# Tuning a nanobody against a DUF424 protein

The target is a DUF424 domain-containing protein from Candidatus Micrarchaeota: MSLYLKVHENKEGRVIAVCDGDLIGKVLTDGNAHMDLDRYRGFYVGKEVEDGEVKKELTTFSSINMVGKHAVGIALEMGLANKQDVMYIKNIPYIQIYKI

Our starting nanobody, numbered sequentially along its chain: EVQLQASGGGFVQPGGSLRLSCAASGYTLSNASVGWFRQAPGKEREFVSAIKGSSSGSTYYADSVKGRFTISRDNSKNTVYLQMNSLRAEDTATYYCAPDINAWIALYLGDDDYWGQGTQVTVSS

A model of the two together, with the target as the first chain:
């Protein structure tokens, strides 16, 4: 399964966006959340990458925004988040992490 | 779709306090990440505070409001609150609440059509 990665540099700092490739273009909704990966595909779609490149970019960030089982799995593997930090929409995991 | 409504704004003197409310109809906030954002006249929209819907329930604050603002959740009322203390003139803005992840994306992409009505907070002597 492919991953998409985009690095945003703006006044809010360095934001790393990662999304599982099969989720791009979907609109996810349930009673708890709404996530429009079609309208906002440009936030995640930079380049298609492997796990190693994602891990490299995740060493430096102001915040992380990750959607999907594969993407979130990398953050958990690296110890950047705990399972209790993971949120779900229609059983799709996602996380947002702010570095203080 | 999901609609979150911010309320509780008003006029207050410097050093005063206000509590903003973020409520939803047709949407359960107990497991939702909710963020507060604000925009002052002539300035770009900025992040204020967020509360995660994860089991950790972590809270986050912009540096400019740390120690003065407190975000909280009351699941029995399906409401998220932003308690604003020690208000300053620079806190004058329209305040918005929204699902955290979508709001951050709209912020980064400059999607001005994403934001609904907010609640006005004016801090003036």
């Amino acid at each position: 399964m492919s991953l998409y990665l985009k690095v945003h540099e703006n006044k809010e700092g360095r934001v790393i966006a990662v999304c599982d490739g099969d989720l791009i273009g979907k609109v996810l909704t349930d009673g708890n959340a709404h996530m429009d990966l079609d309208r906002y595909r440009g936030f995640y779609v930079g380049k298609e990458v492997e796990d190693g490149e994602v891990k490299k970019e995740l060493t430096t960030f102001s915040s992380i925004n990750m959607v999907g089982k594969h993407a979130v799995g990398i953050a958990l593997e690296m110890g950047l988040a705990n399972k209790q930090d993971v949120m779900y929409i229609k059983n799709i995991p996602y996380i947002q992490i702010y570095k203080i | 779709e999901v609609q979150l409504q911010a309320s509780g704004g008003g006029f207050v003197q410097p050093g005063g306090s206000l509590r903003l409310s973020c409520a939803a109809s047709g949407y359960t906030l107990s497991n939702a990440s909710v963020g507060w954002f604000r925009q002052a006249p002539g300035k770009e929209r900025e992040f204020v505070s967020a509360i995660k819907g994860s089991s950790s329930g972590s809270t986050y604050y912009a540096d400019s409001v740390k120690g003065r603002f407190t975000i909280s959740r009351d699941n029995s009322k399906n409401t998220v609150y932003l308690q604003m203390n020690s208000l300053r003139a620079e806190d004058t803005a329209t305040y918005y609440c929204a699902p955290d992840i979508n709001a951050w994306i709209a912020l980064y992409l400059g999607d001005d059509d994403y934001w609904g009505q907010g609640t006005q907070v004016t801090v003036s002597s």

Every structure and change in binding described here is predicted, not measured.

## G53W

We begin in CDR2 with G53W, which is predicted to boost binding strongly. Glycine only grazes the target's M87, whereas tryptophan packs against it. Covering that greasy side chain plausibly helps, although contacts also shift elsewhere. This variant becomes the current lead.

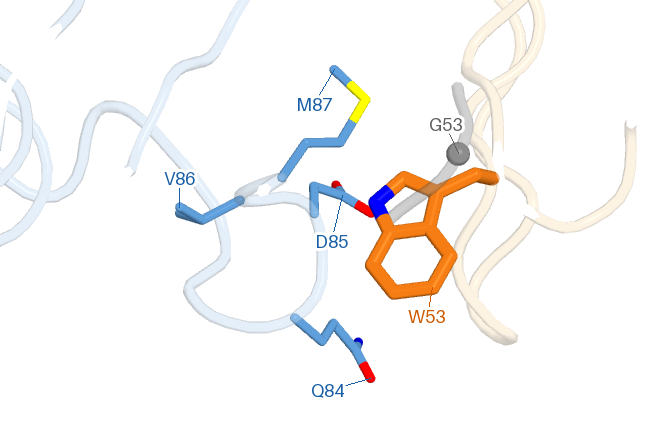
G53W near target Q84, D85 and M87, with the old side chain gray, the new one orange and target residues blue. These views use one predicted model apiece and draw its polar contacts as dashes; only those that persist from model to model count as bonds in the text.

## Y27R

In CDR1, Y27R is predicted to be neutral. Tyrosine rests against the target's N32, while arginine instead hydrogen-bonds to the backbone of neighboring G31. It looks like an even trade, and the current lead stands.

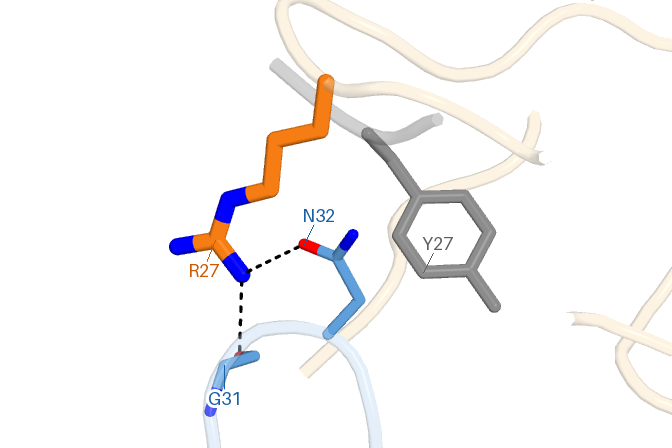
Y27R beside target G31 and N32.

## S33L

Also in CDR1, S33L is predicted to diminish binding sharply. Serine lies against target M87, but leucine reaches Q96 and Y98, and the binder's F47 and A50 lose their packing on that tyrosine. The larger side chain may be crowding out useful neighbors. We keep serine.

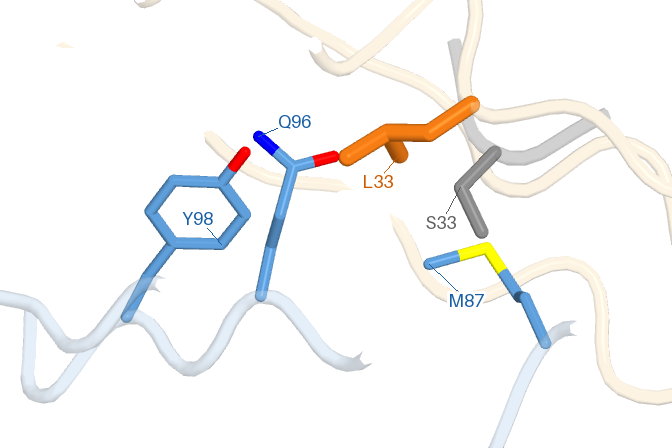
S33L with target M87, Q96 and Y98.

## S56G/D100S/I101W

Spanning CDR2 and CDR3, S56G/D100S/I101W is predicted to be deleterious. Glycine gives up a faint touch on target Q84 and D85. Serine loses the aspartate's hydrogen bond to target Y98, while tryptophan exchanges target M87 and I95 for M35 and Y44. With three substitutions together, we cannot assign the cost to one, and none is carried forward.

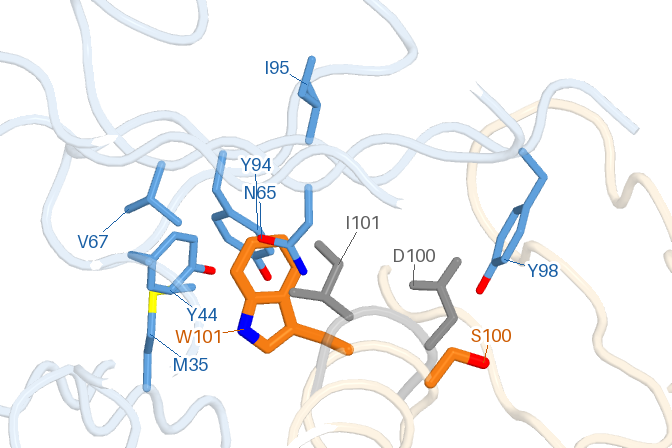
I101W and D100S among target M35, Y44, Y94 and Y98.

## D100S

Alone, D100S is predicted to be strongly deleterious. Aspartate packs against target Q96 and Y98 and hydrogen-bonds to the latter. Serine hydrogen-bonds to both, but loses the packing, and binder S33, F47 and K52 also lose contacts. The aspartate's fit seems to matter beyond hydrogen bonding, so it stays. The previous variant's other substitutions apparently softened its loss.

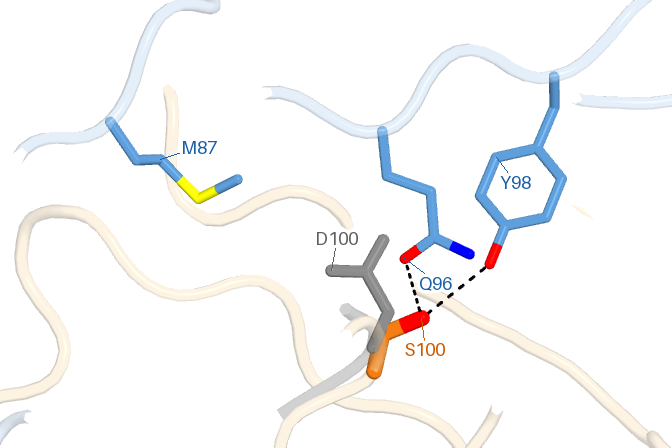
D100S near target M87, Q96 and Y98.

## Y27T

Back in CDR1, Y27T is predicted to leave binding about the same. Threonine sits against target N32 just as tyrosine does, suggesting that this contact needs no aromatic ring. The current lead still carries only G53W.

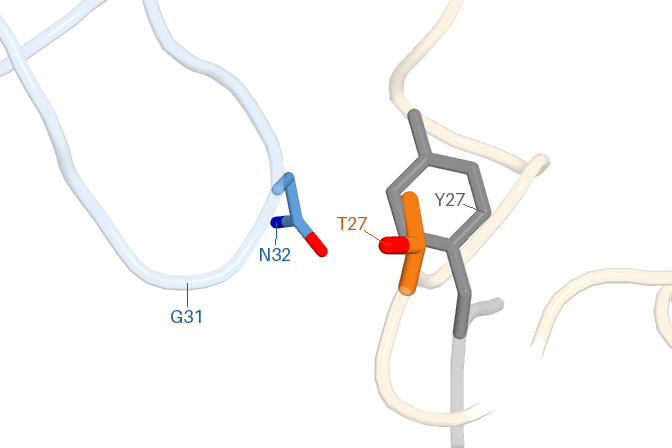
Y27T beside target G31 and N32.

## Y108F

Y108F removes a hydroxyl from CDR3 and is predicted to be beneficial. The hydrogen bond to target N10 goes, but the ring still packs against H8, N10, V15 and F43, and now E12 too. Ring packing appears to be what counts here. This substitution joins G53W in the current lead.

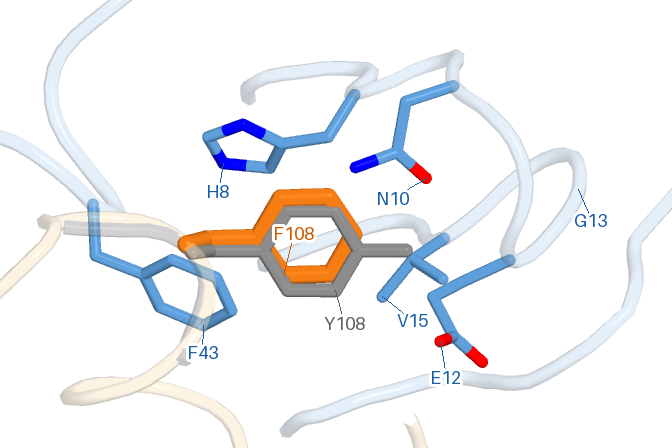
Y108F among target H8, N10, E12, V15 and F43.

## N31F

For N31F, in CDR1, the prediction is neutral. Both asparagine and phenylalanine merely brush target M87, so the ring seems to find little to cover. Asparagine stays.

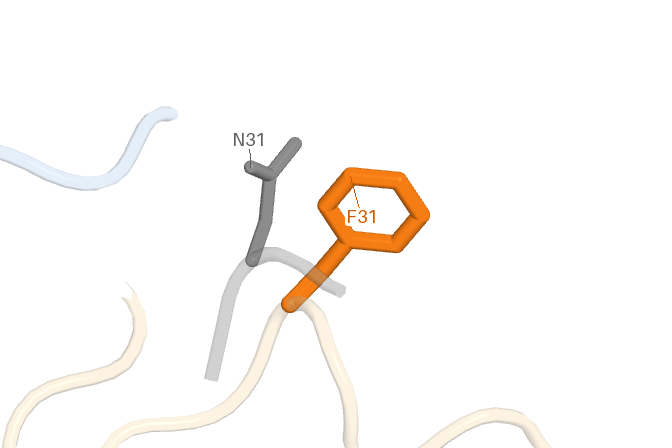
N31F, with no target residue close enough to draw.

## G26S/A50F/D111Y

With one substitution in each CDR, G26S/A50F/D111Y is predicted to diminish binding greatly. Position 26 still only skims target N32. Phenylalanine meets target Y98 as alanine did, but binder F47 loses that contact. Y111 replaces a salt bridge to target R39 with a hydrogen bond to its backbone and packing on R39 and Y40, while binder D113 takes over the bridge. Crowding at position 50 is one possible cause, though it is not isolated here. The current lead holds.

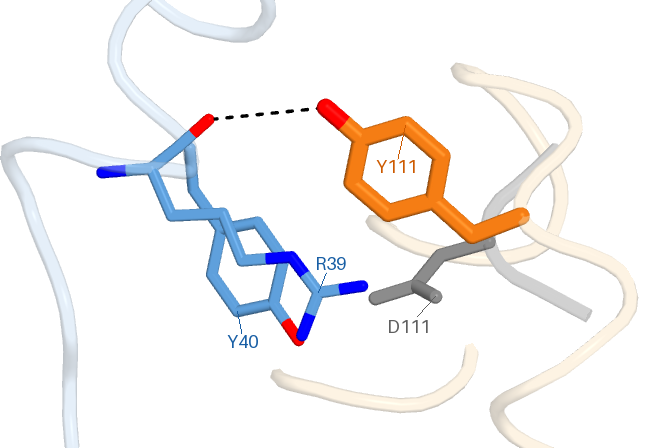
D111Y beside target R39 and Y40.

## S55G/S56R/D111N

Next comes S55G/S56R/D111N, which is predicted to be neutral and is not kept. The two CDR2 positions lose their glancing contacts around target Q84. In CDR3, uncharged asparagine gives up the salt bridge to target R39, so that bridge looks dispensable, at least in this combination.

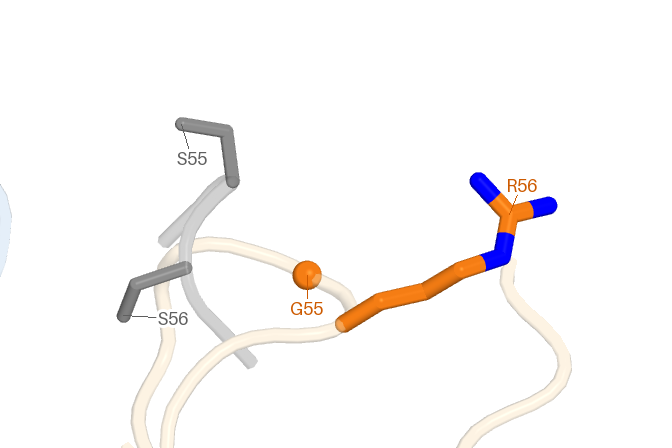
S56R and S55G, with the old binder laid onto the new pose and no target residue close enough to draw.

## Y27L/S56I/I101L

The variant Y27L/S56I/I101L is predicted to have little effect on binding. L27 keeps the contact with target N32, and I56 settles against target Q84. L101 trades target M35 for V67 while preserving its backbone hydrogen bond to N65. Similar hydrophobic side chains may be interchangeable there, and the current lead is unchanged.

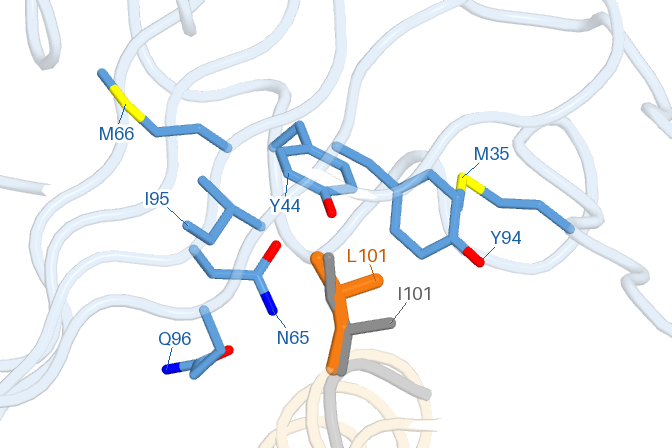
I101L among target M35, N65, Y94 and I95.

## W53S/N102F/Y114I

Across CDR2 and CDR3, W53S/N102F/Y114I is predicted to boost binding. By now W53 has no stable target contact, and its replacement lightly touches target Q84. Position 114 loses a marginal contact with target Y40. At 102, a hydrogen bond to the backbone of target H34 gives way to packing against M35 and Y40.

Methionine and tyrosine are good partners for a phenyl ring, which makes N102F a plausible explanation, but no variant tests it alone. All three substitutions enter the current lead, alongside Y108F.

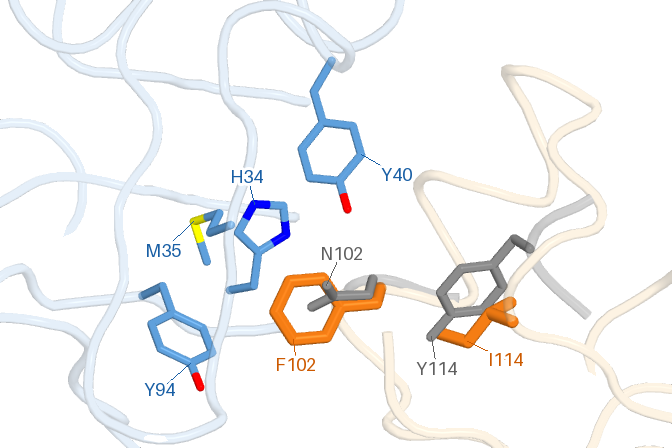
N102F and Y114I with target H34, M35, Y40 and Y94.

## D100H/F102L/L109G

Within CDR3, D100H/F102L/L109G is predicted to be severely deleterious. The nanobody can no longer be placed reliably on the target, so we have no new contacts to interpret. Beforehand, D100 engages target Q96 and Y98, F102 covers target M35 and Y40, and L109 lies on target Y40, G42 and F43. Disturbing all three may remove too much support, and the variant is dropped.

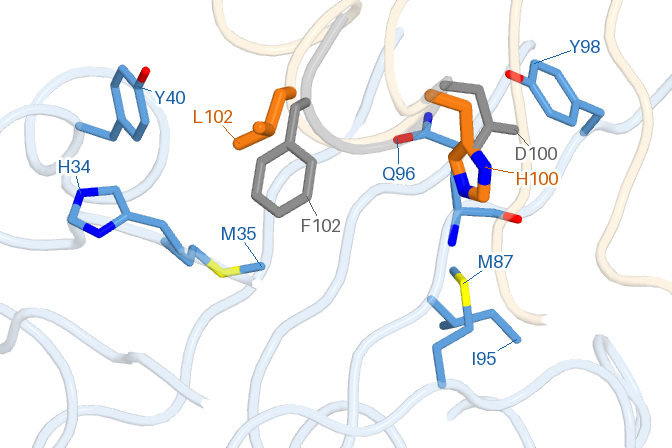
D100H and F102L with target M35, Y40, Q96 and Y98.

## F108Y

Restoring the CDR3 hydroxyl with F108Y is predicted to be neutral. The ring keeps its packing partners and regains the hydrogen bond to target N10. Phenylalanine stays, but its earlier advantage seems to depend on the surrounding sequence.

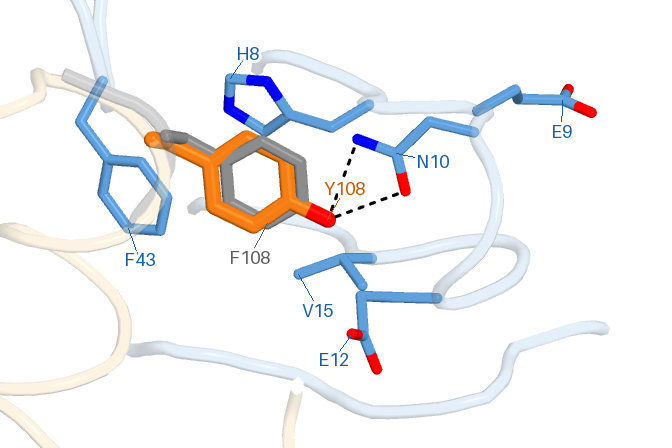
F108Y among target H8, N10, V15 and F43.

## S53F/I101W/F102L

Together, S53F/I101W/F102L is predicted to leave binding essentially unchanged. In CDR2, F53 reaches target D85 and M87. In CDR3, W101 spreads onto target M35 and Y40 and adds hydrogen bonds to Y44, N65 and the M66 backbone. Meanwhile, L102 keeps target Y40 but loses M35. Gains and losses may cancel, and the current lead remains.

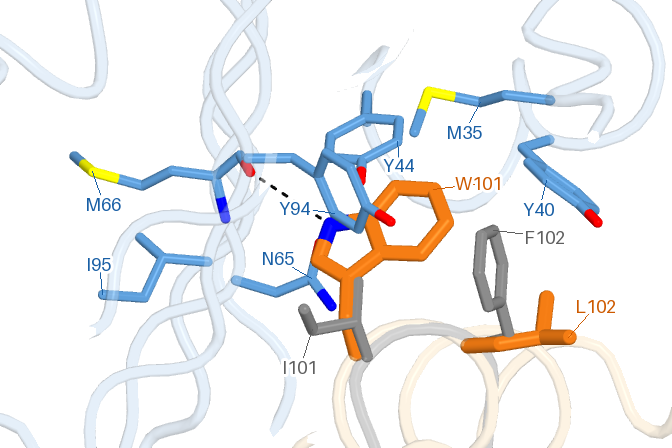
I101W and F102L among target M35, Y40, Y44 and N65.

## A50Y

In CDR2, A50Y is predicted to diminish binding substantially. Tyrosine contacts target Y98 as alanine does, but binder F47 loses its packing there, and binder K52 loses its hydrogen bond to the target's Q96 backbone. This echoes the variant containing A50F, suggesting too little room for a ring. Alanine stays.

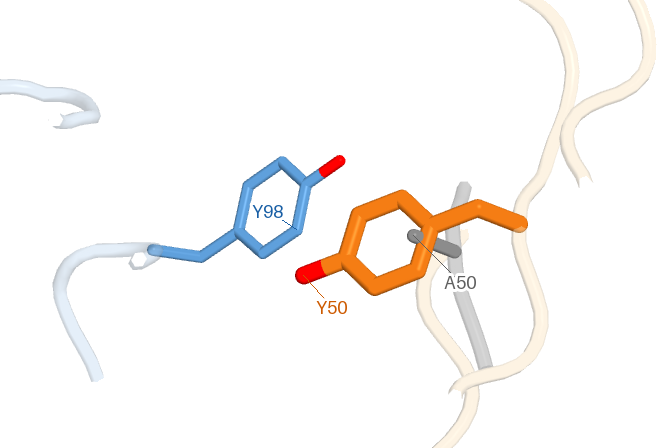
A50Y beside target Y98.

## What this target wants from a binder

The best design overall carries G53S/N102F/Y108F/Y114I relative to the start, and is predicted to bind far better.

Its sequence is: EVQLQASGGGFVQPGGSLRLSCAASGYTLSNASVGWFRQAPGKEREFVSAIKSSSSGSTYYADSVKGRFTISRDNSKNTVYLQMNSLRAEDTATYYCAPDIFAWIALFLGDDDIWGQGTQVTVSS

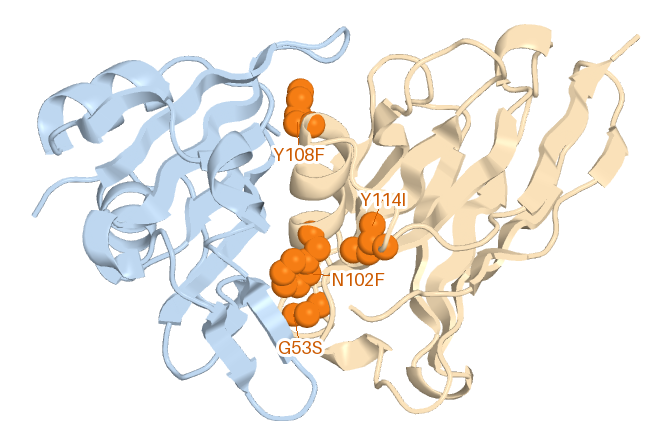
The final complex, with the target pale blue, the binder pale orange and side chains that differ from the start as orange spheres.

The predictions favor a largely hydrophobic CDR3. Binder I101 lies against target Y94, I95 and Q96, and F102 against target M35 and Y40, though other hydrophobic side chains are tolerated at both positions in combination. Binder I105 and L109 cover target Y40 and F43. An aromatic ring at 108 suits the target patch around V15 and F43, with phenylalanine matching or beating tyrosine.

They also favor a close fit around target Y98: aspartate at binder position 100, small side chains at 33 and 50, and packing from F47, Y60 and W104. Those last three, like I105, are never varied, so their roles rest on modelled contacts alone.

Binder positions 27, 31, 55 and 56 look permissive, and the salt bridge from D111 appears optional. Tryptophan at 53 helps early but is later dispensable. What the predictions advise against is adding bulk at 33 or 50, or giving up D100, even for a residue that offers new hydrogen bonds.